Engineer: How does an antibody grip a helical surface where nonpolar side chains sit among polar and acidic ones? The target is UPF0352 protein Sden_2336 from Shewanella denitrificans.

Target sequence: MAIQSKYTNTQVEALISELLAVLAKHQAPTDLSLMVLGNCVTHLLENKVPSESRQAVAEQFAKALVKSVK

Starting antibody Fv: VH: EVQLVESGGGLVQPGGSLRLSCAASGFDASLSWGNWVRQAPGKGLEWVGQIRIKLSDYTTHYAESVKGRFTISRDDSKNSLYLQMNSLKTEDTAVYYCARLPFPWVFRVYWGQGTTVTVSS VL: DIVMTQTPLSLSVTPGQPASISCKSSQSFSGLYSRRLLNWVLQKPGQSPQRLIYEISKRYSGVPDRFSGSGSGTDFTLKISRVEAEDVGVYYCMQIGNSFTFGQGTKLEIK

In silico complex, binder last:
Amino acid sequence: MAIQSKYTNTQVEALISELLAVLAKHQAPTDLSLMVLGNCVTHLLENKVPSESRQAVAEQFAKALVKSVK
Amino acid sequence: EVQLVESGGGLVQPGGSLRLSCAASGFDASLSWGNWVRQAPGKGLEWVGQIRIKLSDYTTHYAESVKGRFTISRDDSKNSLYLQMNSLKTEDTAVYYCARLPFPWVFRVYWGQGTTVTVSS
Amino acid sequence: DIVMTQTPLSLSVTPGQPASISCKSSQSFSGLYSRRLLNWVLQKPGQSPQRLIYEISKRYSGVPDRFSGSGSGTDFTLKISRVEAEDVGVYYCMQIGNSFTFGQGTKLEIK
Repeated sequence: MAIQSKYTNTQVEALISELLAVLAKHQAPTDLSLMVLGNCVTHLLENKVPSESRQAVAEQFAKALVKSVK
Repeated sequence: EVQLVESGGGLVQPGGSLRLSCAASGFDASLSWGNWVRQAPGKGLEWVGQIRIKLSDYTTHYAESVKGRFTISRDDSKNSLYLQMNSLKTEDTAVYYCARLPFPWVFRVYWGQGTTVTVSS
Repeated sequence: DIVMTQTPLSLSVTPGQPASISCKSSQSFSGLYSRRLLNWVLQKPGQSPQRLIYEISKRYSGVPDRFSGSGSGTDFTLKISRVEAEDVGVYYCMQIGNSFTFGQGTKLEIK
């Protein structure tokens, strides 16, 4: 009886685990991993976000990332 | 405003040494890959080498023509790149430019104004 | 080693007329990552390189819209729709991966 969440915790956990597993499989060092993930985010923003709001969404994402690493 | 300012160019005899600097302002250069590019008189642009960031253990790469003679370093506390040039040859005569990428996945390049190195007897 | 070959190496254009510069590369720059590496710069007489185009077709801030980049695979083009006197200089295509590679340059002159 799911009421309000768009995504389950299990769904999110599975996706994160699979993405990190791909990087681990290739033995990607941290700099390569960040380059790949940064380009993935850029690609999603370019193709899934309307051009007029793209900069604002990118700025919100960057701010959230900074806040999340402590 | 982003600015890159090269300095340290001059006249030096073959076999000599020279140290170039590139001071960055207007951004935090500690997350920025650093490149040196040169241009011999009347010639095109030639890449010299690159230094990456602390996260990448400051890894460096060099053009074959300068390997073993040139060393790129950086001082993140001063927002600065350096090019140590040893065993200089007349063919190293060029204007040397600093060129920087702001982040590892951002492929935009900032250019400095250049500093002139002349290697002659 | 990546090789980038520009044509023509020299171009003389009447003001107001279009210009077109070709860059061919020995490697493809059409992938999700590699398309981000293809740039164009202009070096005006006596000046340092100034940035024009990134990611094949995107203009840097302050670059007039008469400049456009296009291409895919190994074939890329810089076009100037109406050449002005201030456009004089040497145009380079370049890639900015683990090293920089430059084309030979194309000198644009006003006729």

Analyst: All structures and outcomes here are computed, and none is measured. Numbering is sequential along each chain. Antibody residues are marked heavy or light, and the rest belong to the target.

Engineer: Heavy F103, in CDR-H3, has no steady target contact. How would heavy F103Y fare against the starting design?

Analyst: Likely on par, so phenylalanine stays. Tyrosine finds no lasting partner either, although heavy R52 gains a salt bridge to D31 and heavy L55 reaches L34.

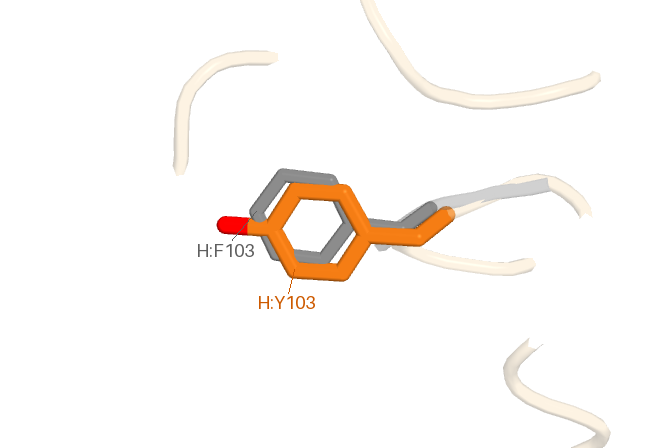
Heavy F103Y, old side chain gray and new orange, with no target residue (blue in close-ups) near enough to draw. Only one of the repeated predictions is pictured each time, with dashes for its possible hydrogen bonds; the text goes by what most predictions agree on, which may be fewer bonds.

Engineer: In CDR-L1, light L32 grazes H43, while light R36 hydrogen-bonds to N39 and pairs with E46. Does light L32H + light R36Y hold the target more firmly?

Analyst: No, less firmly in the prediction, and no reliable pose emerges. Losing the positive charge beside E46 may hurt, but the two mutations aren't separated.

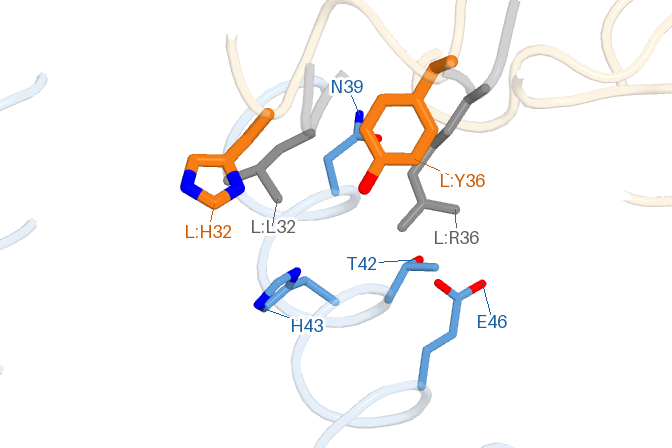
Light L32H + light R36Y, with target N39, T42, H43 and E46.

Engineer: Heavy L55 in CDR-H2 rests on T30, and heavy W105 in CDR-H3 covers L34, M35 and G38. Is heavy L55S + heavy W105K beneficial?

Analyst: No, it is predicted to be detrimental, with the docking uncertain. Both mutations give up nonpolar surface, and lysine may be costly to bury, so either could be responsible.

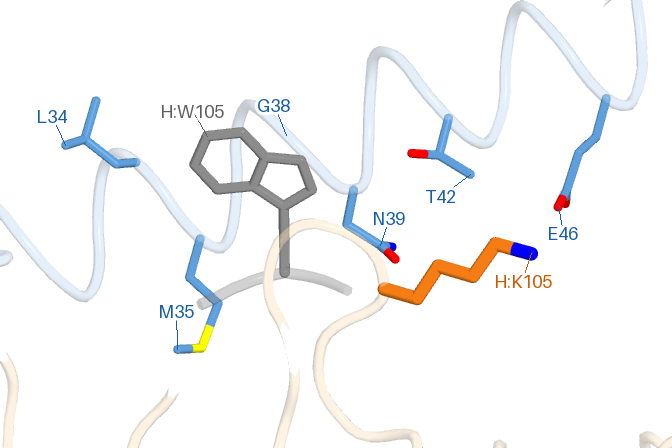
Heavy W105K, with target L34, M35, G38, N39, T42 and E46.

Engineer: Light S99, in CDR-L3, makes no consistent contact. How would light S99P compare?

Analyst: Likely worse. There is no dependable pose, and contacts don't explain the loss, though proline might distort the loop.

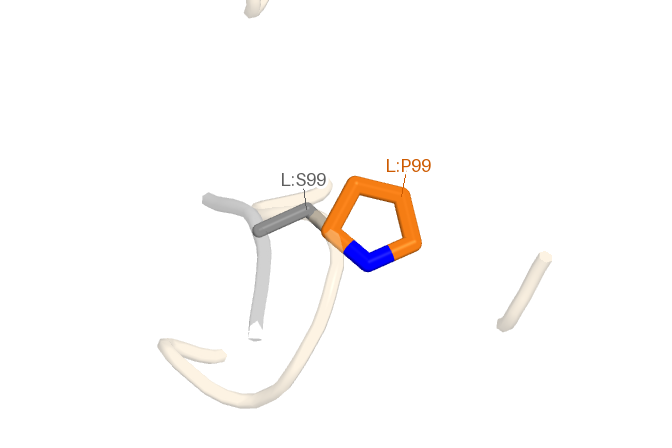
Light S99P, with no target residue near enough to draw.

Engineer: Heavy S56, in CDR-H2, touches D31 and hydrogen-bonds to it. Does heavy S56A tighten the hold?

Analyst: No, the predicted hold is about as firm, so serine stays. Alanine still touches D31, and a new salt bridge there from heavy R52 may offset the lost hydrogen bond. Heavy F107 also replaces heavy W33 against M35.

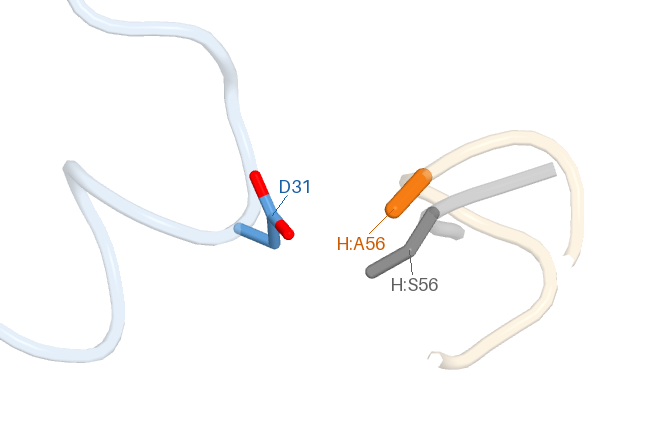
Heavy S56A, with target D31.

Engineer: Light Y33, in CDR-L1, lies against M35. Can light Y33M be regarded as helpful?

Analyst: No, it is predicted to be slightly detrimental. Its placement is unclear, but an aromatic face may suit the target's methionine better than a flexible chain does.

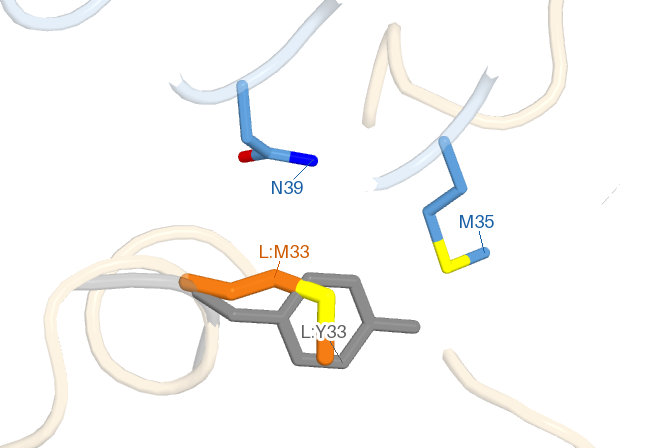
Light Y33M, with target M35 and N39.

Engineer: Heavy W105 still covers L34, M35 and G38, and light L32 grazes H43. How would heavy W105Y + light L32Y fare?

Analyst: Likely better, and this mutant becomes the working design. Heavy Y105 lies over G38 and N39, hydrogen-bonding to T42 and the G38 backbone, while light Y32 meets H43. Heavy F103 now reaches D31, L34 and M35, though light R36 loses its bond to N39. Removing tryptophan may make room for heavy F103, but neither mutation earns the credit alone.

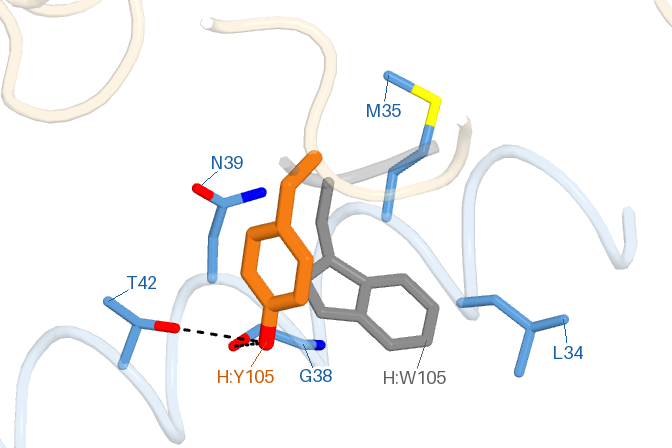
Heavy W105Y, with target L34, M35, G38, N39 and T42.

Engineer: Heavy L55 now touches T30 and D31, and heavy F107 in CDR-H3 touches N39. Does heavy L55K + heavy F107L bind more firmly than the working design?

Analyst: No, far less firmly by prediction, with no trustworthy pose. Packing could be disrupted at either position.

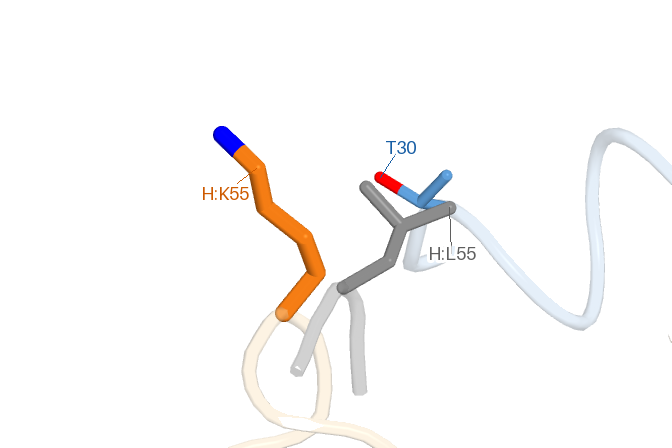
Heavy L55K, with target T30 and the old binder laid onto the new pose.

Engineer: Heavy P104, in CDR-H3, sits against M35. Is heavy P104W beneficial?

Analyst: No, it is expected to be detrimental. Tryptophan covers G38 and hydrogen-bonds to that residue's backbone, while its own backbone bonds to N39. However, heavy Y105 leaves G38 and bonds to E46, and heavy L55 loses T30. The new contacts seem to displace a better arrangement.

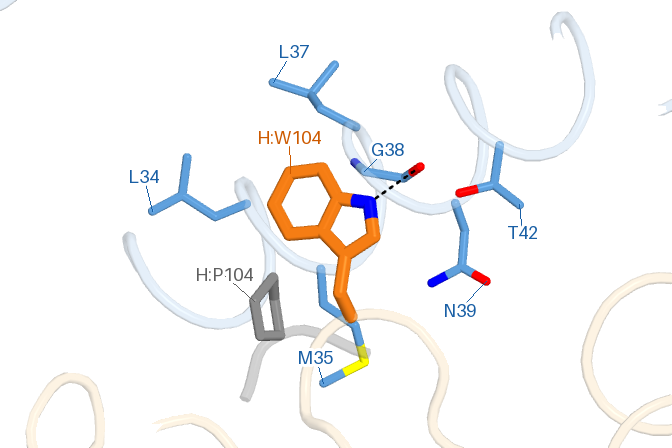
Heavy P104W, with target L34, M35, L37, G38, N39 and T42.

Engineer: Light Y32 leans on H43. Were the binder to carry light Y32S, how would it do?

Analyst: Likely on par, so tyrosine stays. Serine loses the contact at little apparent cost, which suggests that the earlier gain owes more to heavy W105Y.

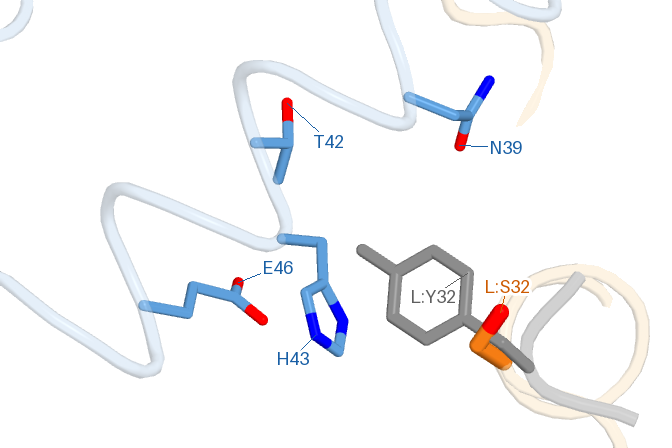
Light Y32S, with target N39, T42, H43 and E46.

Engineer: Heavy Y105 engages G38, N39 and T42, and light R36 pairs with E46. Does heavy Y105T + light R36N strengthen the grip?

Analyst: No, the predicted grip is far weaker and the pose unresolved. Threonine may be too short to span that surface, and asparagine cannot form a salt bridge. Their separate costs are unknown.

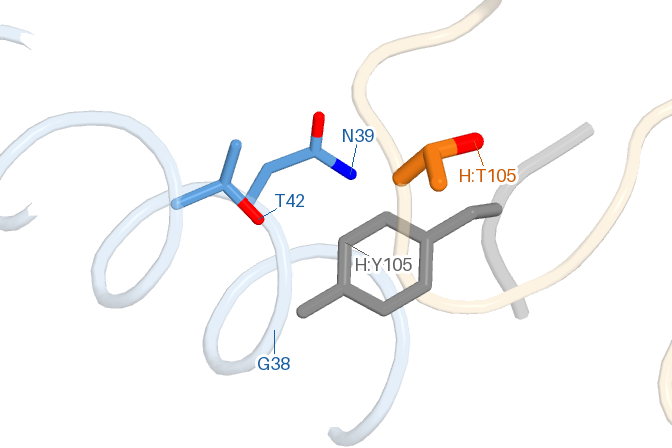
Heavy Y105T, with target G38, N39 and T42.

Engineer: Is heavy L55K helpful alone, replacing the leucine against T30 and D31?

Analyst: No, it is predicted to be highly detrimental, with no reliable placement. It does that harm without heavy F107L. Despite the nearby acid, this spot appears to prefer nonpolar packing to a positive charge.

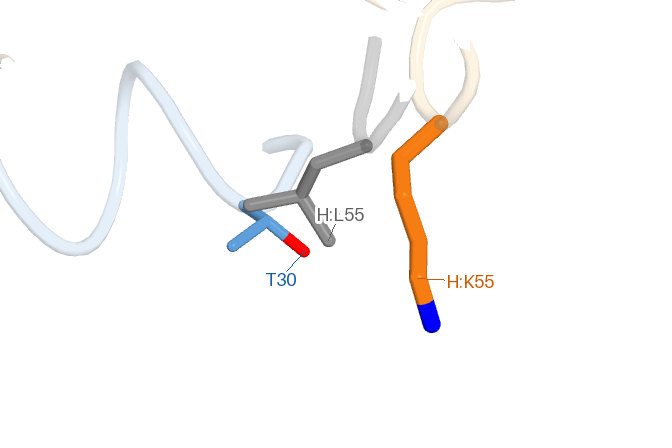
Heavy L55K beside target T30, with the old binder superimposed on the new pose.

Engineer: Heavy P104 and light Y33 both touch M35. How would heavy P104Y + light Y33L fare?

Analyst: Likely far worse. No convincing pose emerges, but changing both neighbours may dismantle the fit around M35.

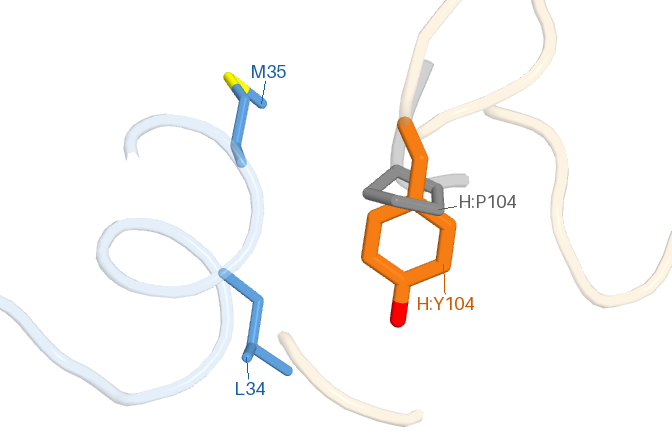
Heavy P104Y, with target L34 and M35.

Engineer: Light L38, in CDR-L1, has no stable target contact. Does light L38F bind more firmly?

Analyst: Yes, slightly more firmly in the prediction, and it joins the working design. Phenylalanine makes no steady contact either, so the interface doesn't explain the gain. It might support neighbouring loops.

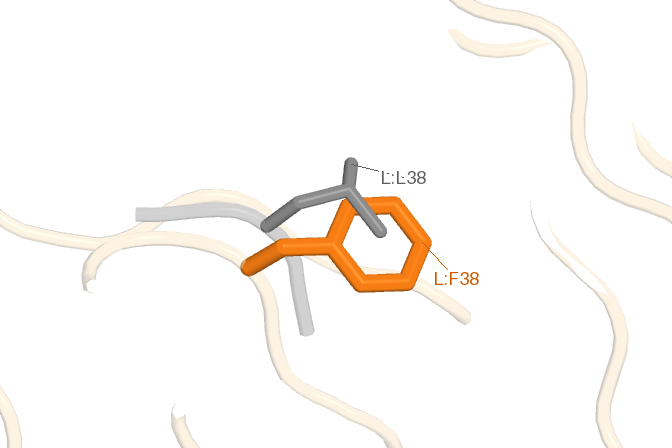
Light L38F, with no target residue near enough to draw.

Engineer: Can heavy P104V, replacing the proline against M35, count as beneficial?

Analyst: No, it is predicted to be strongly detrimental. Valine only brushes L34 and M35. Heavy F103 loses M35 and heavy Y105 loses its hydrogen bonds, although light R36 gains contact with N39 and T42. Since valine is similar in size, proline's backbone constraint may be what matters.

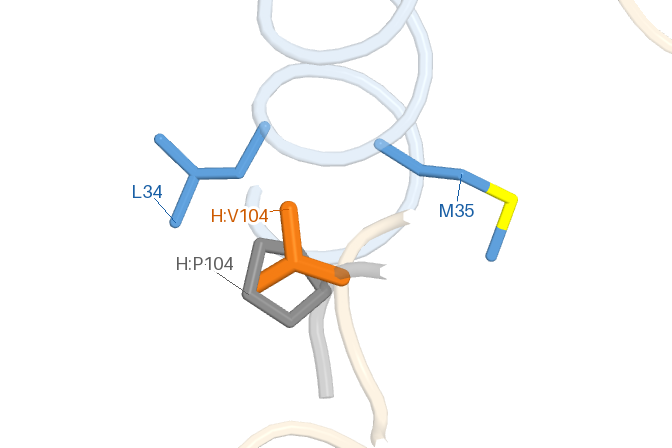
Heavy P104V, with target L34 and M35.

Engineer: Heavy V106, in CDR-H3, just skims M35. How would heavy V106W compare?

Analyst: Likely far worse, with no settled pose. A position with so little target contact may still lack room for tryptophan.

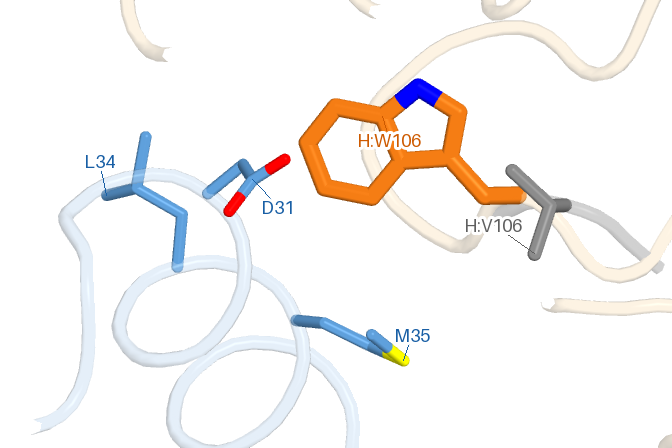
Heavy V106W, with target D31, L34 and M35.

Engineer: Light K58, in CDR-L2, only grazes E46 in the working design. Does light K58N give a firmer hold?

Analyst: No, the predicted hold is far weaker, and the geometry uncertain. That faint contact hardly explains it, but lysine may offset repulsion between light E55 and target E46.

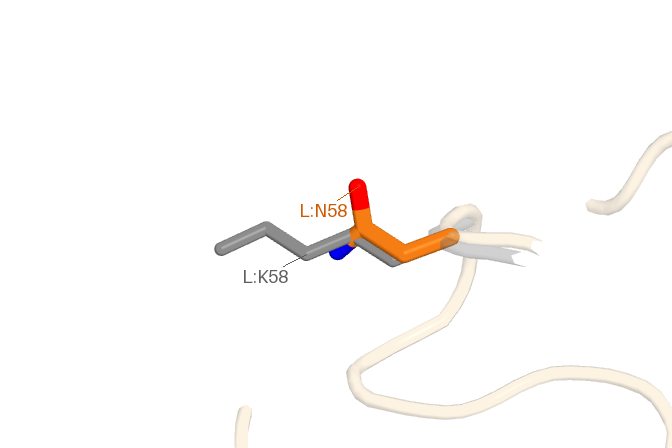
Light K58N, with the old binder laid onto the new pose and no target residue near enough to draw.

Engineer: Is heavy P104Y beneficial by itself, in place of the proline on M35?

Analyst: No, it is predicted to be detrimental. Tyrosine keeps M35, which heavy Y105 also reaches, but heavy F103 loses D31, L34 and M35. Again, proline seems to position its neighbours.

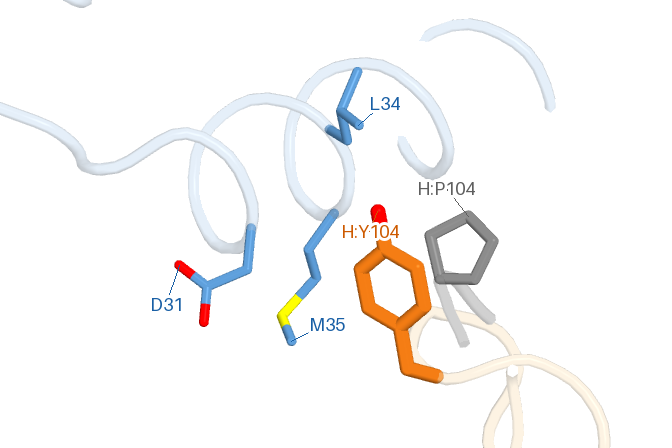
Heavy P104Y, with target D31, L34 and M35.

Engineer: Heavy Y105 covers G38 and N39 and hydrogen-bonds to T42 and the G38 backbone. How would heavy Y105L fare?

Analyst: Likely slightly better, and it is kept. Leucine fits against G38, N39 and T42 without those hydrogen bonds. Glycine leaves a shallow hollow on a helix, and filling it neatly may matter more than polar bonding.

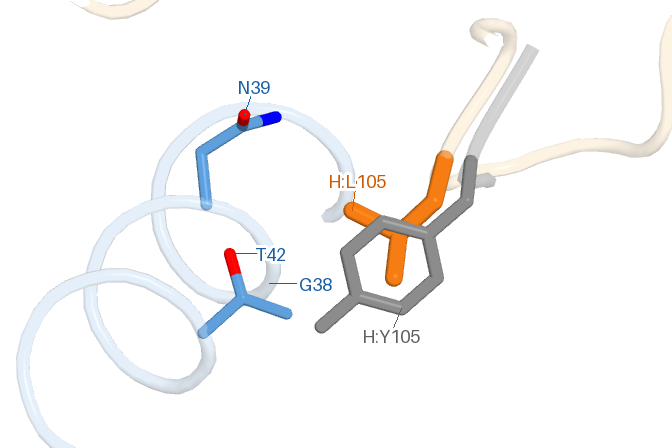
Heavy Y105L, with target G38, N39 and T42.

Engineer: Which design comes out best overall?

Analyst: The one carrying heavy W105L + light L32Y + light L38F. It is predicted to be far better than the start, with moderate confidence in its interface.

Final sequence: VH: EVQLVESGGGLVQPGGSLRLSCAASGFDASLSWGNWVRQAPGKGLEWVGQIRIKLSDYTTHYAESVKGRFTISRDDSKNSLYLQMNSLKTEDTAVYYCARLPFPLVFRVYWGQGTTVTVSS VL: DIVMTQTPLSLSVTPGQPASISCKSSQSFSGYYSRRLFNWVLQKPGQSPQRLIYEISKRYSGVPDRFSGSGSGTDFTLKISRVEAEDVGVYYCMQIGNSFTFGQGTKLEIK

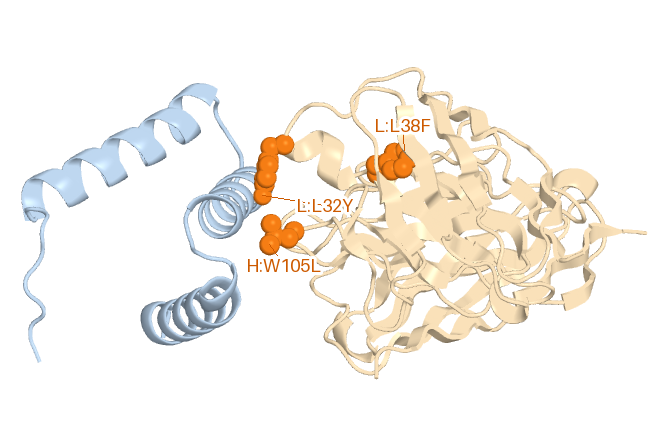
The final complex, target pale blue and binder pale orange, with side chains that differ from the start as orange spheres.

Engineer: What does this target want from a binder?

Analyst: The predictions favor nonpolar and aromatic packing around M35, from heavy W33, heavy F103, heavy P104 and light Y33. They favor leucine at heavy 105 over G38, with tyrosine close behind, and leucine at heavy 55 against T30 and D31. Near E46 they favor positive charges, with light R36 and light K58 both forming salt bridges in the final model. Phenylalanine at light 38 helps slightly, while heavy 56 tolerates alanine and light 32 serine in the designs where they are tried.

They disfavor replacing heavy P104, putting tryptophan at heavy 106, lysine at heavy 55 or proline at light 99, and removing positive charge near E46. Extra hydrogen bonds appear to be worth less here than a CDR-H3 that keeps its fit against the helix.